Tuning a helical minibinder against cytochrome c oxidase subunit 5A

The starting design is an 81-residue minibinder that lays its long second helix across the target, subunit 5A of mitochondrial cytochrome c oxidase. Every structure and outcome here is a computed prediction, with no measured binding data behind it.

Target sequence: TQQTMYQSNKSTGPVPTGTRPVLAARSYSHGKQETDEEFDARWVTYFSKPDIDAWELRKGMNTLIGYDLVPEPKILEAALRACRRLNDLASAIRILEAVKDKSGPHKEIYPYVLQELQPTLNELGIPTPEELGIDKA

Starting binder: PVHEAFKKLIELAKEFAELFKKENGDDSKEDEEFIEKMKQMIIFEFIREHREEFKEEFKEIRRERRKRREKKKLFFKKKNQ

The two are predicted to dock like this:
Amino acid sequence: TQQTMYQSNKSTGPVPTGTRPVLAARSYSHGKQETDEEFDARWVTYFSKPDIDAWELRKGMNTLIGYDLVPEPKILEAALRACRRLNDLASAIRILEAVKDKSGPHKEIYPYVLQELQPTLNELGIPTPEELGIDKA
Amino acid sequence: PVHEAFKKLIELAKEFAELFKKENGDDSKEDEEFIEKMKQMIIFEFIREHREEFKEEFKEIRRERRKRREKKKLFFKKKNQ
Repeated sequence: TQQTMYQSNKSTGPVPTGTRPVLAARSYSHGKQETDEEFDARWVTYFSKPDIDAWELRKGMNTLIGYDLVPEPKILEAALRACRRLNDLASAIRILEAVKDKSGPHKEIYPYVLQELQPTLNELGIPTPEELGIDKA
Repeated sequence: PVHEAFKKLIELAKEFAELFKKENGDDSKEDEEFIEKMKQMIIFEFIREHREEFKEEFKEIRRERRKRREKKKLFFKKKNQ
């Protein structure tokens, strides 16, 4: 029934209806922290949402880039696939530039991450900033 | 470790570029593109050859940044006590 489809909050499947299970209220109060594996899985899931929209993509990217870490290649792959689903090359390039910036003094990390992502970039037809000639400082 | 070897590789690639330009005496766009492509190939193959070492270094950097965040959090707590 068409109107019940837009109440598809239940159709988001087995996802708990309390979408933010007090995470914001309790995230630091117990001294417990999310493991690296849990962090990565959460972000892969976020970007892998099939109907992710442009606002969700940009919000997720901004939040992810704000962390003091270089995101794992599997997170970046999911984000790049989301960019392709939205046909958003600018966001894809921005993600790659952010990895370069987040590497800081570790100049070897960006080439490594690019190499891990190369099959995905080729599959999705996404050029690197260097291939576009916009990486000049 | 692999980080130090990577830095040496970059320096060697720069020396190759300087020697190539000196020997050919030509700063054409084609020469610049050739040199850049050669540098990228060298870097790509080096990382591919040492992929597991770079993977471990990536993980170590993540651990270092986690420790950095935890130190800031602990320091801020003690300052507020």

The binder's I47, F54, F58 and I61 form a hydrophobic stripe over a target surface that includes V70, I109, P111 and Y112. Farther along, a run of arginines faces the target's acidic D36, D40, D68 and E72. From the first helix, the binder's H3 and F6 reach the target's E108.

We begin with R to Q at position 65, where the arginine rests against the target's D68 and hydrogen bonds to the backbone of K102 and S103. This variant shows reduced predicted binding. The glutamine finds the target's L69 and the backbone of V70 and K102, but the binder's R62 loses its salt bridge to D36. Removing a positive charge from this acidic neighborhood is the likely cost.

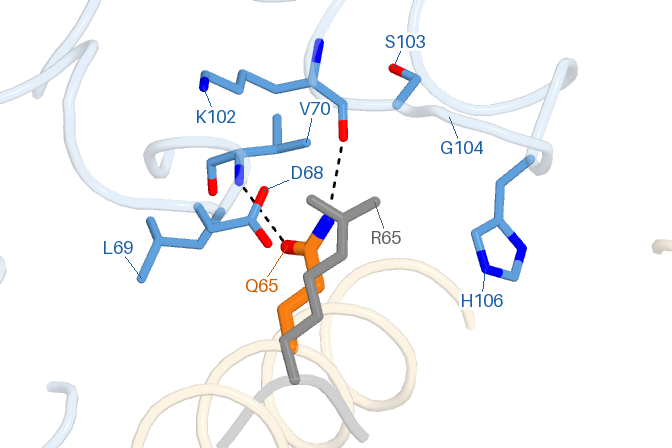
R to Q at position 65, with the old side chain in gray, the new one in orange and target residues, including D68, V70 and K102, in blue. Only one of the repeated predictions is pictured each time, with dashes for its possible hydrogen bonds; the text counts only contacts that most of the models share.

Next is R to N at position 69, whose arginine leans on the target's D68 and hydrogen bonds to its backbone. Should this mutation be adopted, the target is expected to be held more weakly. Asparagine only grazes D68, probably because it lacks the reach.

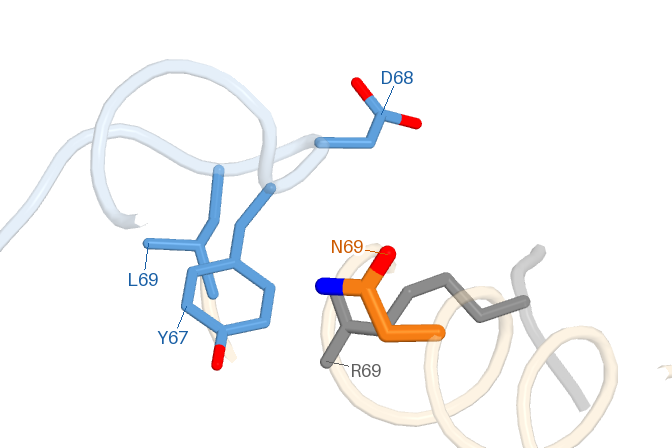
R to N at position 69, beside the target's Y67, D68 and L69.

One variant combines I to R at position 47, F to P at 58, R to L at 62 and R to V at 66. On the target, I47 touches P111, Y112 and Q115, F58 covers a patch including V70, I109 and Y112, and both arginines pair with D36. With these mutations, the modelled hold loosens sharply. No reliable pose emerges. Proline tends to disrupt helices and the other changes remove packing or charge pairs, so the blame cannot be assigned.

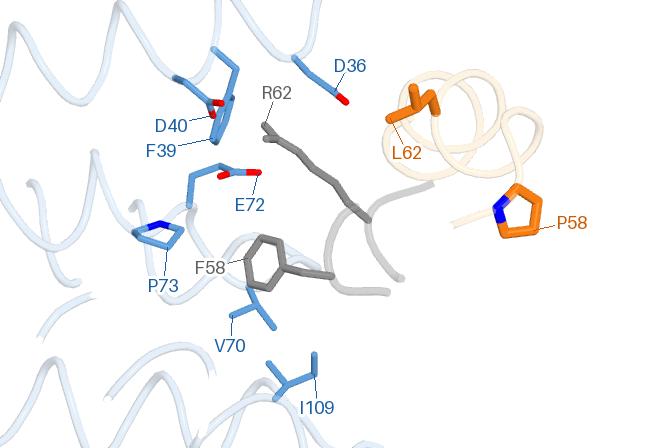
F to P at position 58 and R to L at 62, laid onto the earlier pose near the target's D36, D40, V70 and E72.

F to E at position 54 replaces a ring that sits against the target's E108 and Y112. The variant shows greatly reduced predicted binding, and its placement becomes uncertain. Glutamate presumably gives up hydrophobic packing while bringing a negative charge up to E108.

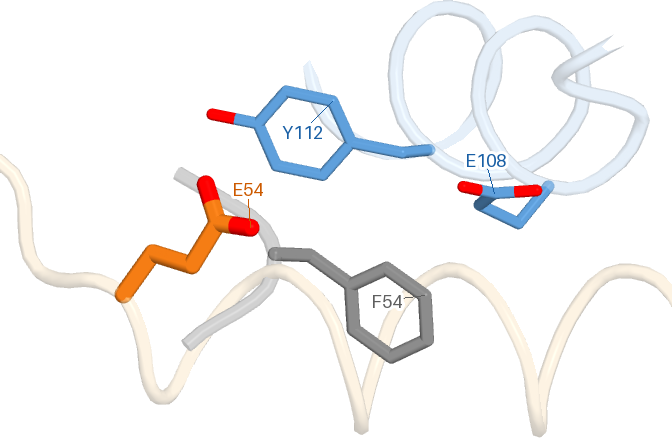
F to E at position 54, laid onto the earlier pose by the target's E108 and Y112.

I to K at position 47 changes the residue nestled against the target's P111, Y112 and Q115. Should lysine be adopted, the target is predicted to be held far more weakly. There is no trustworthy pose to inspect, but this uncharged patch probably suits a compact hydrophobic group better than a charged one.

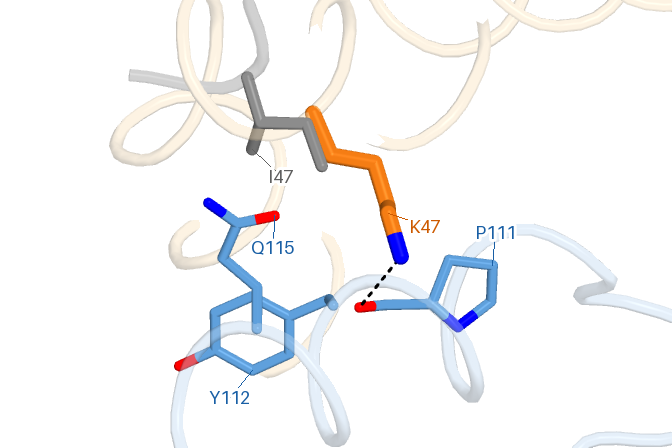
I to K at position 47, with the target's P111, Y112 and Q115.

R to Y at position 66 swaps out an arginine that forms a salt bridge with the target's D36. With tyrosine, the computed hold loosens a great deal. The ring merely brushes the target's Q33, E34 and D36, and the binder's R69 loses its backbone bond to D68. The charge pair appears to matter more than bulk here.

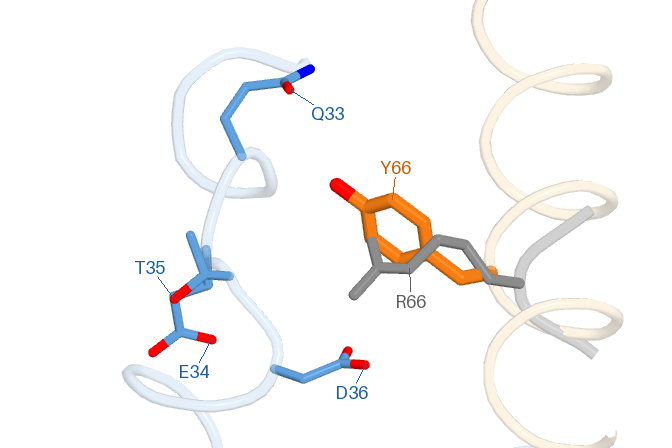
R to Y at position 66, near the target's Q33, E34 and D36.

Another variant makes I to Y at position 47, R to M at 48, R to N at 51 and K to R at 55. Besides I47's patch, the original residues contact the target's Q115, E116 and Y112, respectively. Predicted binding is much reduced, with no dependable pose. Crowding at 47 and loss of the R51 salt bridge are both plausible causes, though neither is isolated.

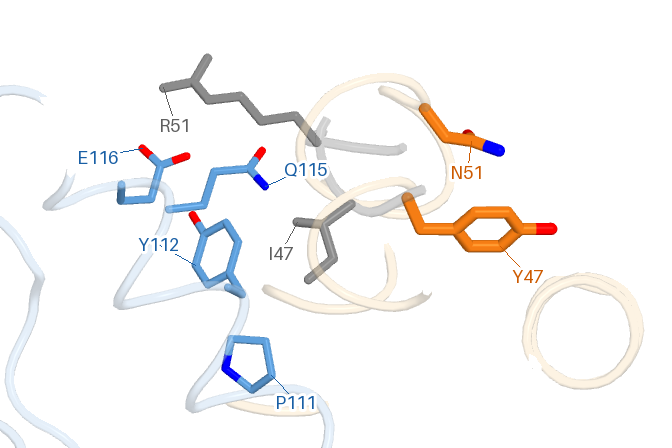
I to Y at position 47 and R to N at 51, laid onto the earlier pose by the target's P111, Y112, Q115 and E116.

E to Y at position 70 alters a glutamate that just skims the target's Q33. Should it be adopted, the target is expected to be held about as tightly as before. The tyrosine makes no lasting contact, which suggests this position lies off the interface. The starting design remains the best so far.

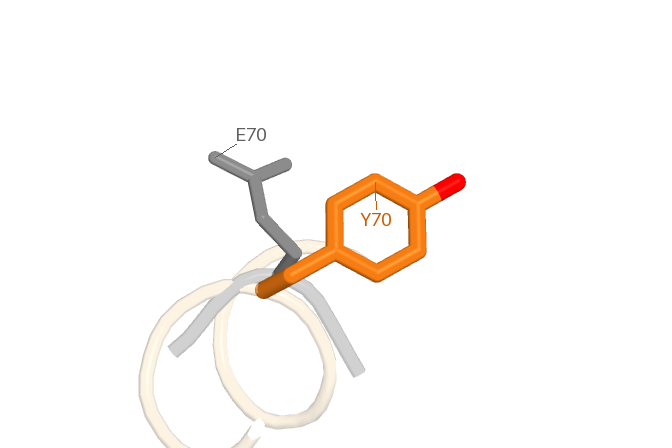
E to Y at position 70, with the old binder laid onto the new pose and no target residue close enough to draw.

F to H at position 44 changes a residue that lies against the target's Q115 and hydrogen bonds to it through the backbone. With histidine, the predicted hold tightens. The earlier contacts at this position stay and the side chain adds a hydrogen bond to Q115, although the binder's R48 loses its own. A polar ring seems a better match for glutamine's amide. This becomes the best design so far, and H44 is carried forward.

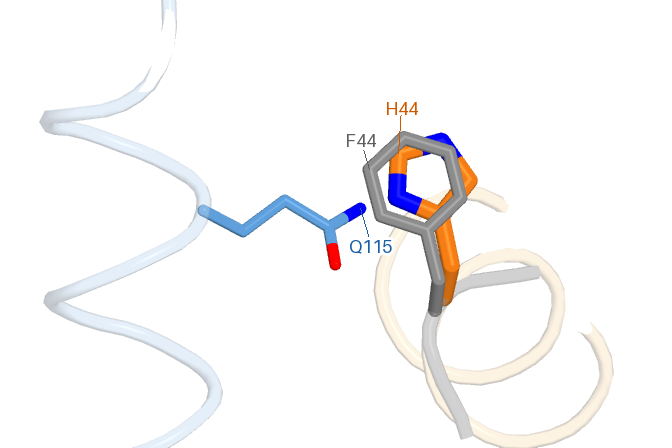
F to H at position 44, next to the target's Q115.

On that background come I to Y at position 43, F to L at 58, I to Y at 61 and R to K at 68. I43 is marginal, F58 covers its broad patch, I61 touches the target's H106 and I109, and R68 pairs with the target's D68. This variant shows greatly reduced predicted binding. The pose shifts, L58 covers less surface and Y61 reaches the backbone of the target's K102. The binder's K68 and R69 both let go of D68, which may be a large part of the cost.

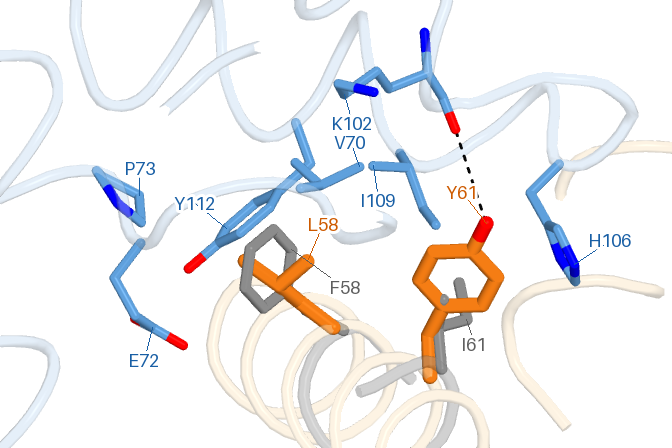
F to L at position 58 and I to Y at 61, among the target's V70, K102, H106, I109 and Y112.

The next variant has E to T at position 36, I to F at 61, R to Y at 62 and R to K at 68. E36 has no stable contact, I61 and R68 sit as just described, and R62 forms salt bridges with the target's D36, D40 and E72. Should these be adopted, the modelled hold will be far weaker. The binder moves, F61 adds contact with the target's V70, and Y62 packs widely and hydrogen bonds to D40. That apparently cannot repay the salt bridges lost at 62 and 68, though the effects are entangled.

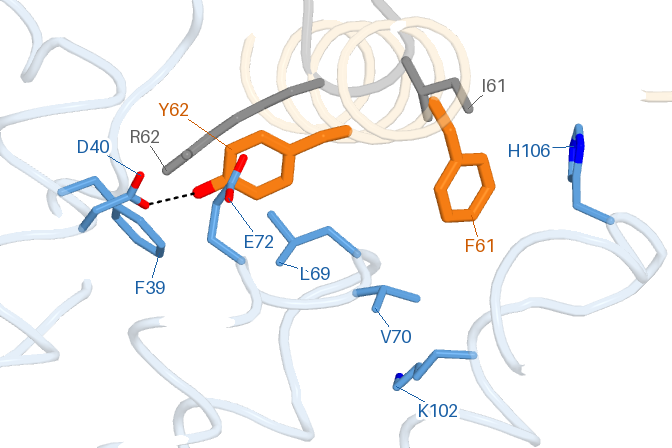
R to Y at position 62 and I to F at 61, near the target's F39, D40, V70, E72 and H106.

K to L at position 73 replaces a lysine with no consistent target contact. With leucine, the predicted hold is essentially unchanged. It finds no partner either, and the mutation is not kept.

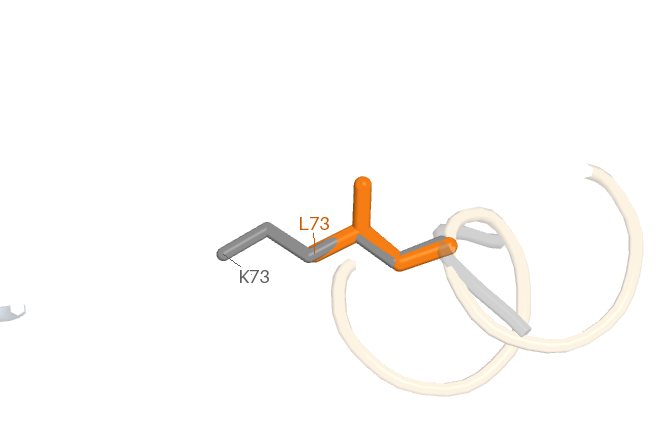
K to L at position 73, with no target residue near enough to show.

Then come E to R at position 36, H to Q at 44, E to Q at 57 and R to Q at 65. E36 is free, H44 bonds to the target's Q115, E57 sits near the like charge of E108, and R65 now pairs with D68. The variant shows reduced predicted binding. Q57 gains a hydrogen bond to the target's E108, but Q44 keeps only its backbone bond and Q65 loses the salt bridge. Those losses fit the earlier single mutations at 44 and 65.

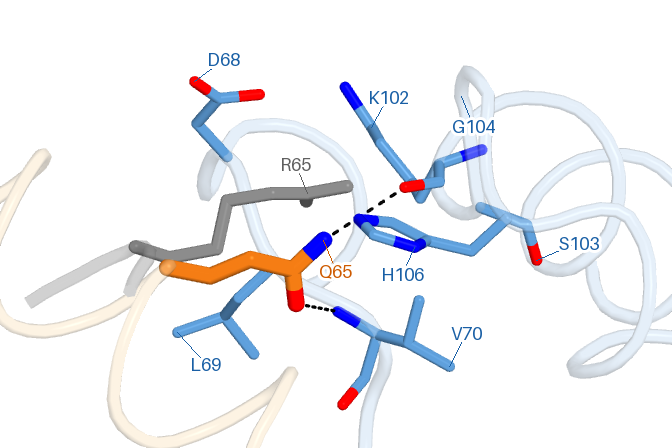
R to Q at position 65, with the target's D68, L69, V70 and K102.

Another combination is E to R at position 36, F to M at 54, E to K at 57 and F to L at 58. It involves the unengaged E36, the glutamate beside the target's E108, and the two rings touching its Y112. Should these be adopted, the target is predicted to be held more tightly. M54 preserves contact with the target's E108 and Y112, K57 lies on I109, L58 touches V70, E72 and I109, and R36 stays free. Relief of charge repulsion at 57 is an appealing explanation, but no variant isolates it. All four mutations join H44 in the best design so far.

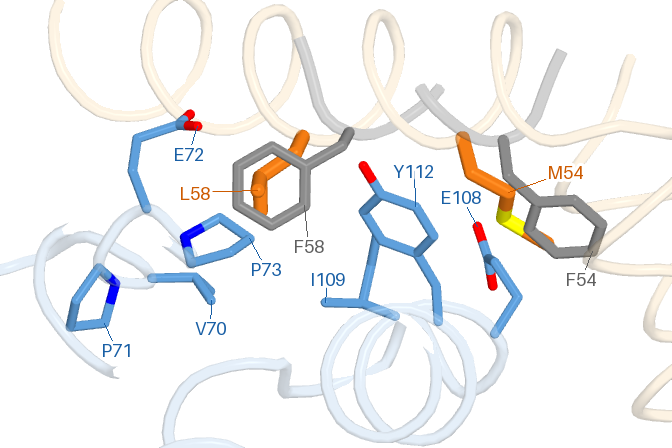
F to L at position 58 and F to M at 54, against the target's V70, E72, E108, I109 and Y112.

From there, a variant makes R to F at position 36, R to H at 48, K to E at 55 and R to K at 62. The first three residues have little or no target contact, while R62 pairs with the target's D36 and D40. With this set, the computed hold loosens drastically, and the pose is unresolved. Lysine may bridge the acids less well, and the reduced positive charge may hurt, but both are guesses.

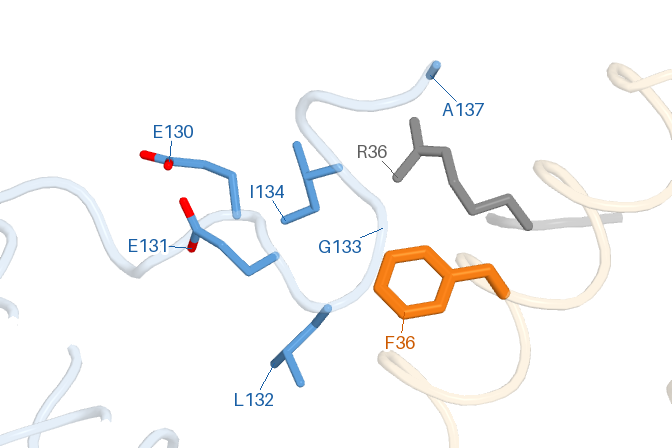
R to F at position 36, laid onto the earlier pose near the target's E130, E131 and L132.

Next are E to D at position 33, Q to V at 40, I to R at 47 and K to M at 59. Only I47 has substantial contact, with the target's P111, Y112 and Q115. This variant shows much lower predicted binding. R47 leaves that patch empty and the binder's H3 loses the target's E108, although K57 gains a salt bridge there. Position 47 is the main suspect, given the result with lysine alone.

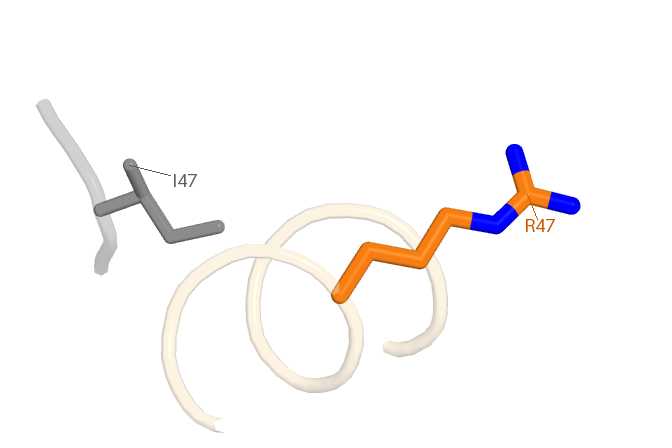
I to R at position 47, with the old binder laid onto the new pose and no target residue within drawing range.

A further variant brings H to F at position 3, R to S at 36, R to T at 48 and L to K at 58. H3 hydrogen bonds to the target's E108, L58 touches V70, E72 and I109, and the arginines contribute little contact. Should these be adopted, the expected hold will be far weaker. The pose moves, and F3 cannot make the hydrogen bond. T48 bonds to the target's Q115 and K58 pairs with E72, but placing a charge on a largely hydrophobic patch may outweigh such gains.

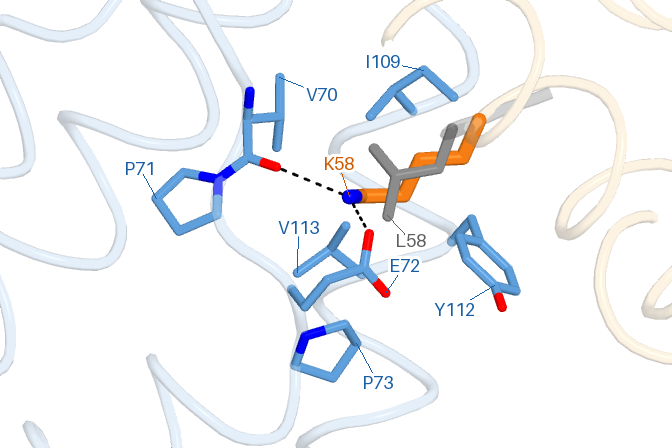
L to K at position 58, among the target's V70, E72, Y112 and V113.

The overall best design carries R36, H44, M54, K57 and L58. It is predicted to bind better than the start, with a confidently modelled interface.

Final binder: PVHEAFKKLIELAKEFAELFKKENGDDSKEDEEFIRKMKQMIIHEFIREHREEMKEKLKEIRRERRKRREKKKLFFKKKNQ

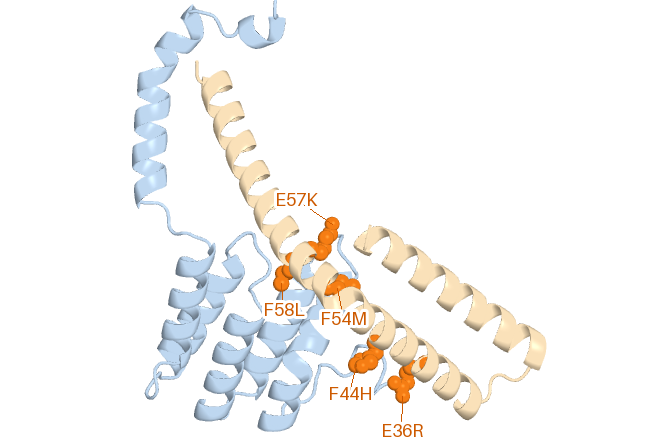
The final complex, with the target in pale blue, the binder in pale orange and side chains that differ from the start as orange spheres.

For this target, the predictions favor a hydrophobic stripe with polar contacts at one end and positive charge at the other. Binder positions 47, 54, 58 and 61 carry the stripe over the target's V70, I109, P111 and Y112. Isoleucine suits 47 and 61, while methionine and leucine can stand in for the rings at 54 and 58, at least alongside K57. At the polar end, the predictions favor histidine at 44 for the target's Q115, and the best design retains R51 for E116 and H3 for E108. At the other end, they favor arginines at 62, 65, 66, 68 and 69 facing the target's D36, D40 and D68, with single mutations supporting 65, 66 and 69.

The changes to avoid, by these predictions, are charges within the stripe and neutral replacements for those arginines. Aromatics at 61 and lysines at 62 or 68 also look risky, though they were only tried in combinations. Binder positions 70 and 73 appear to offer little either way.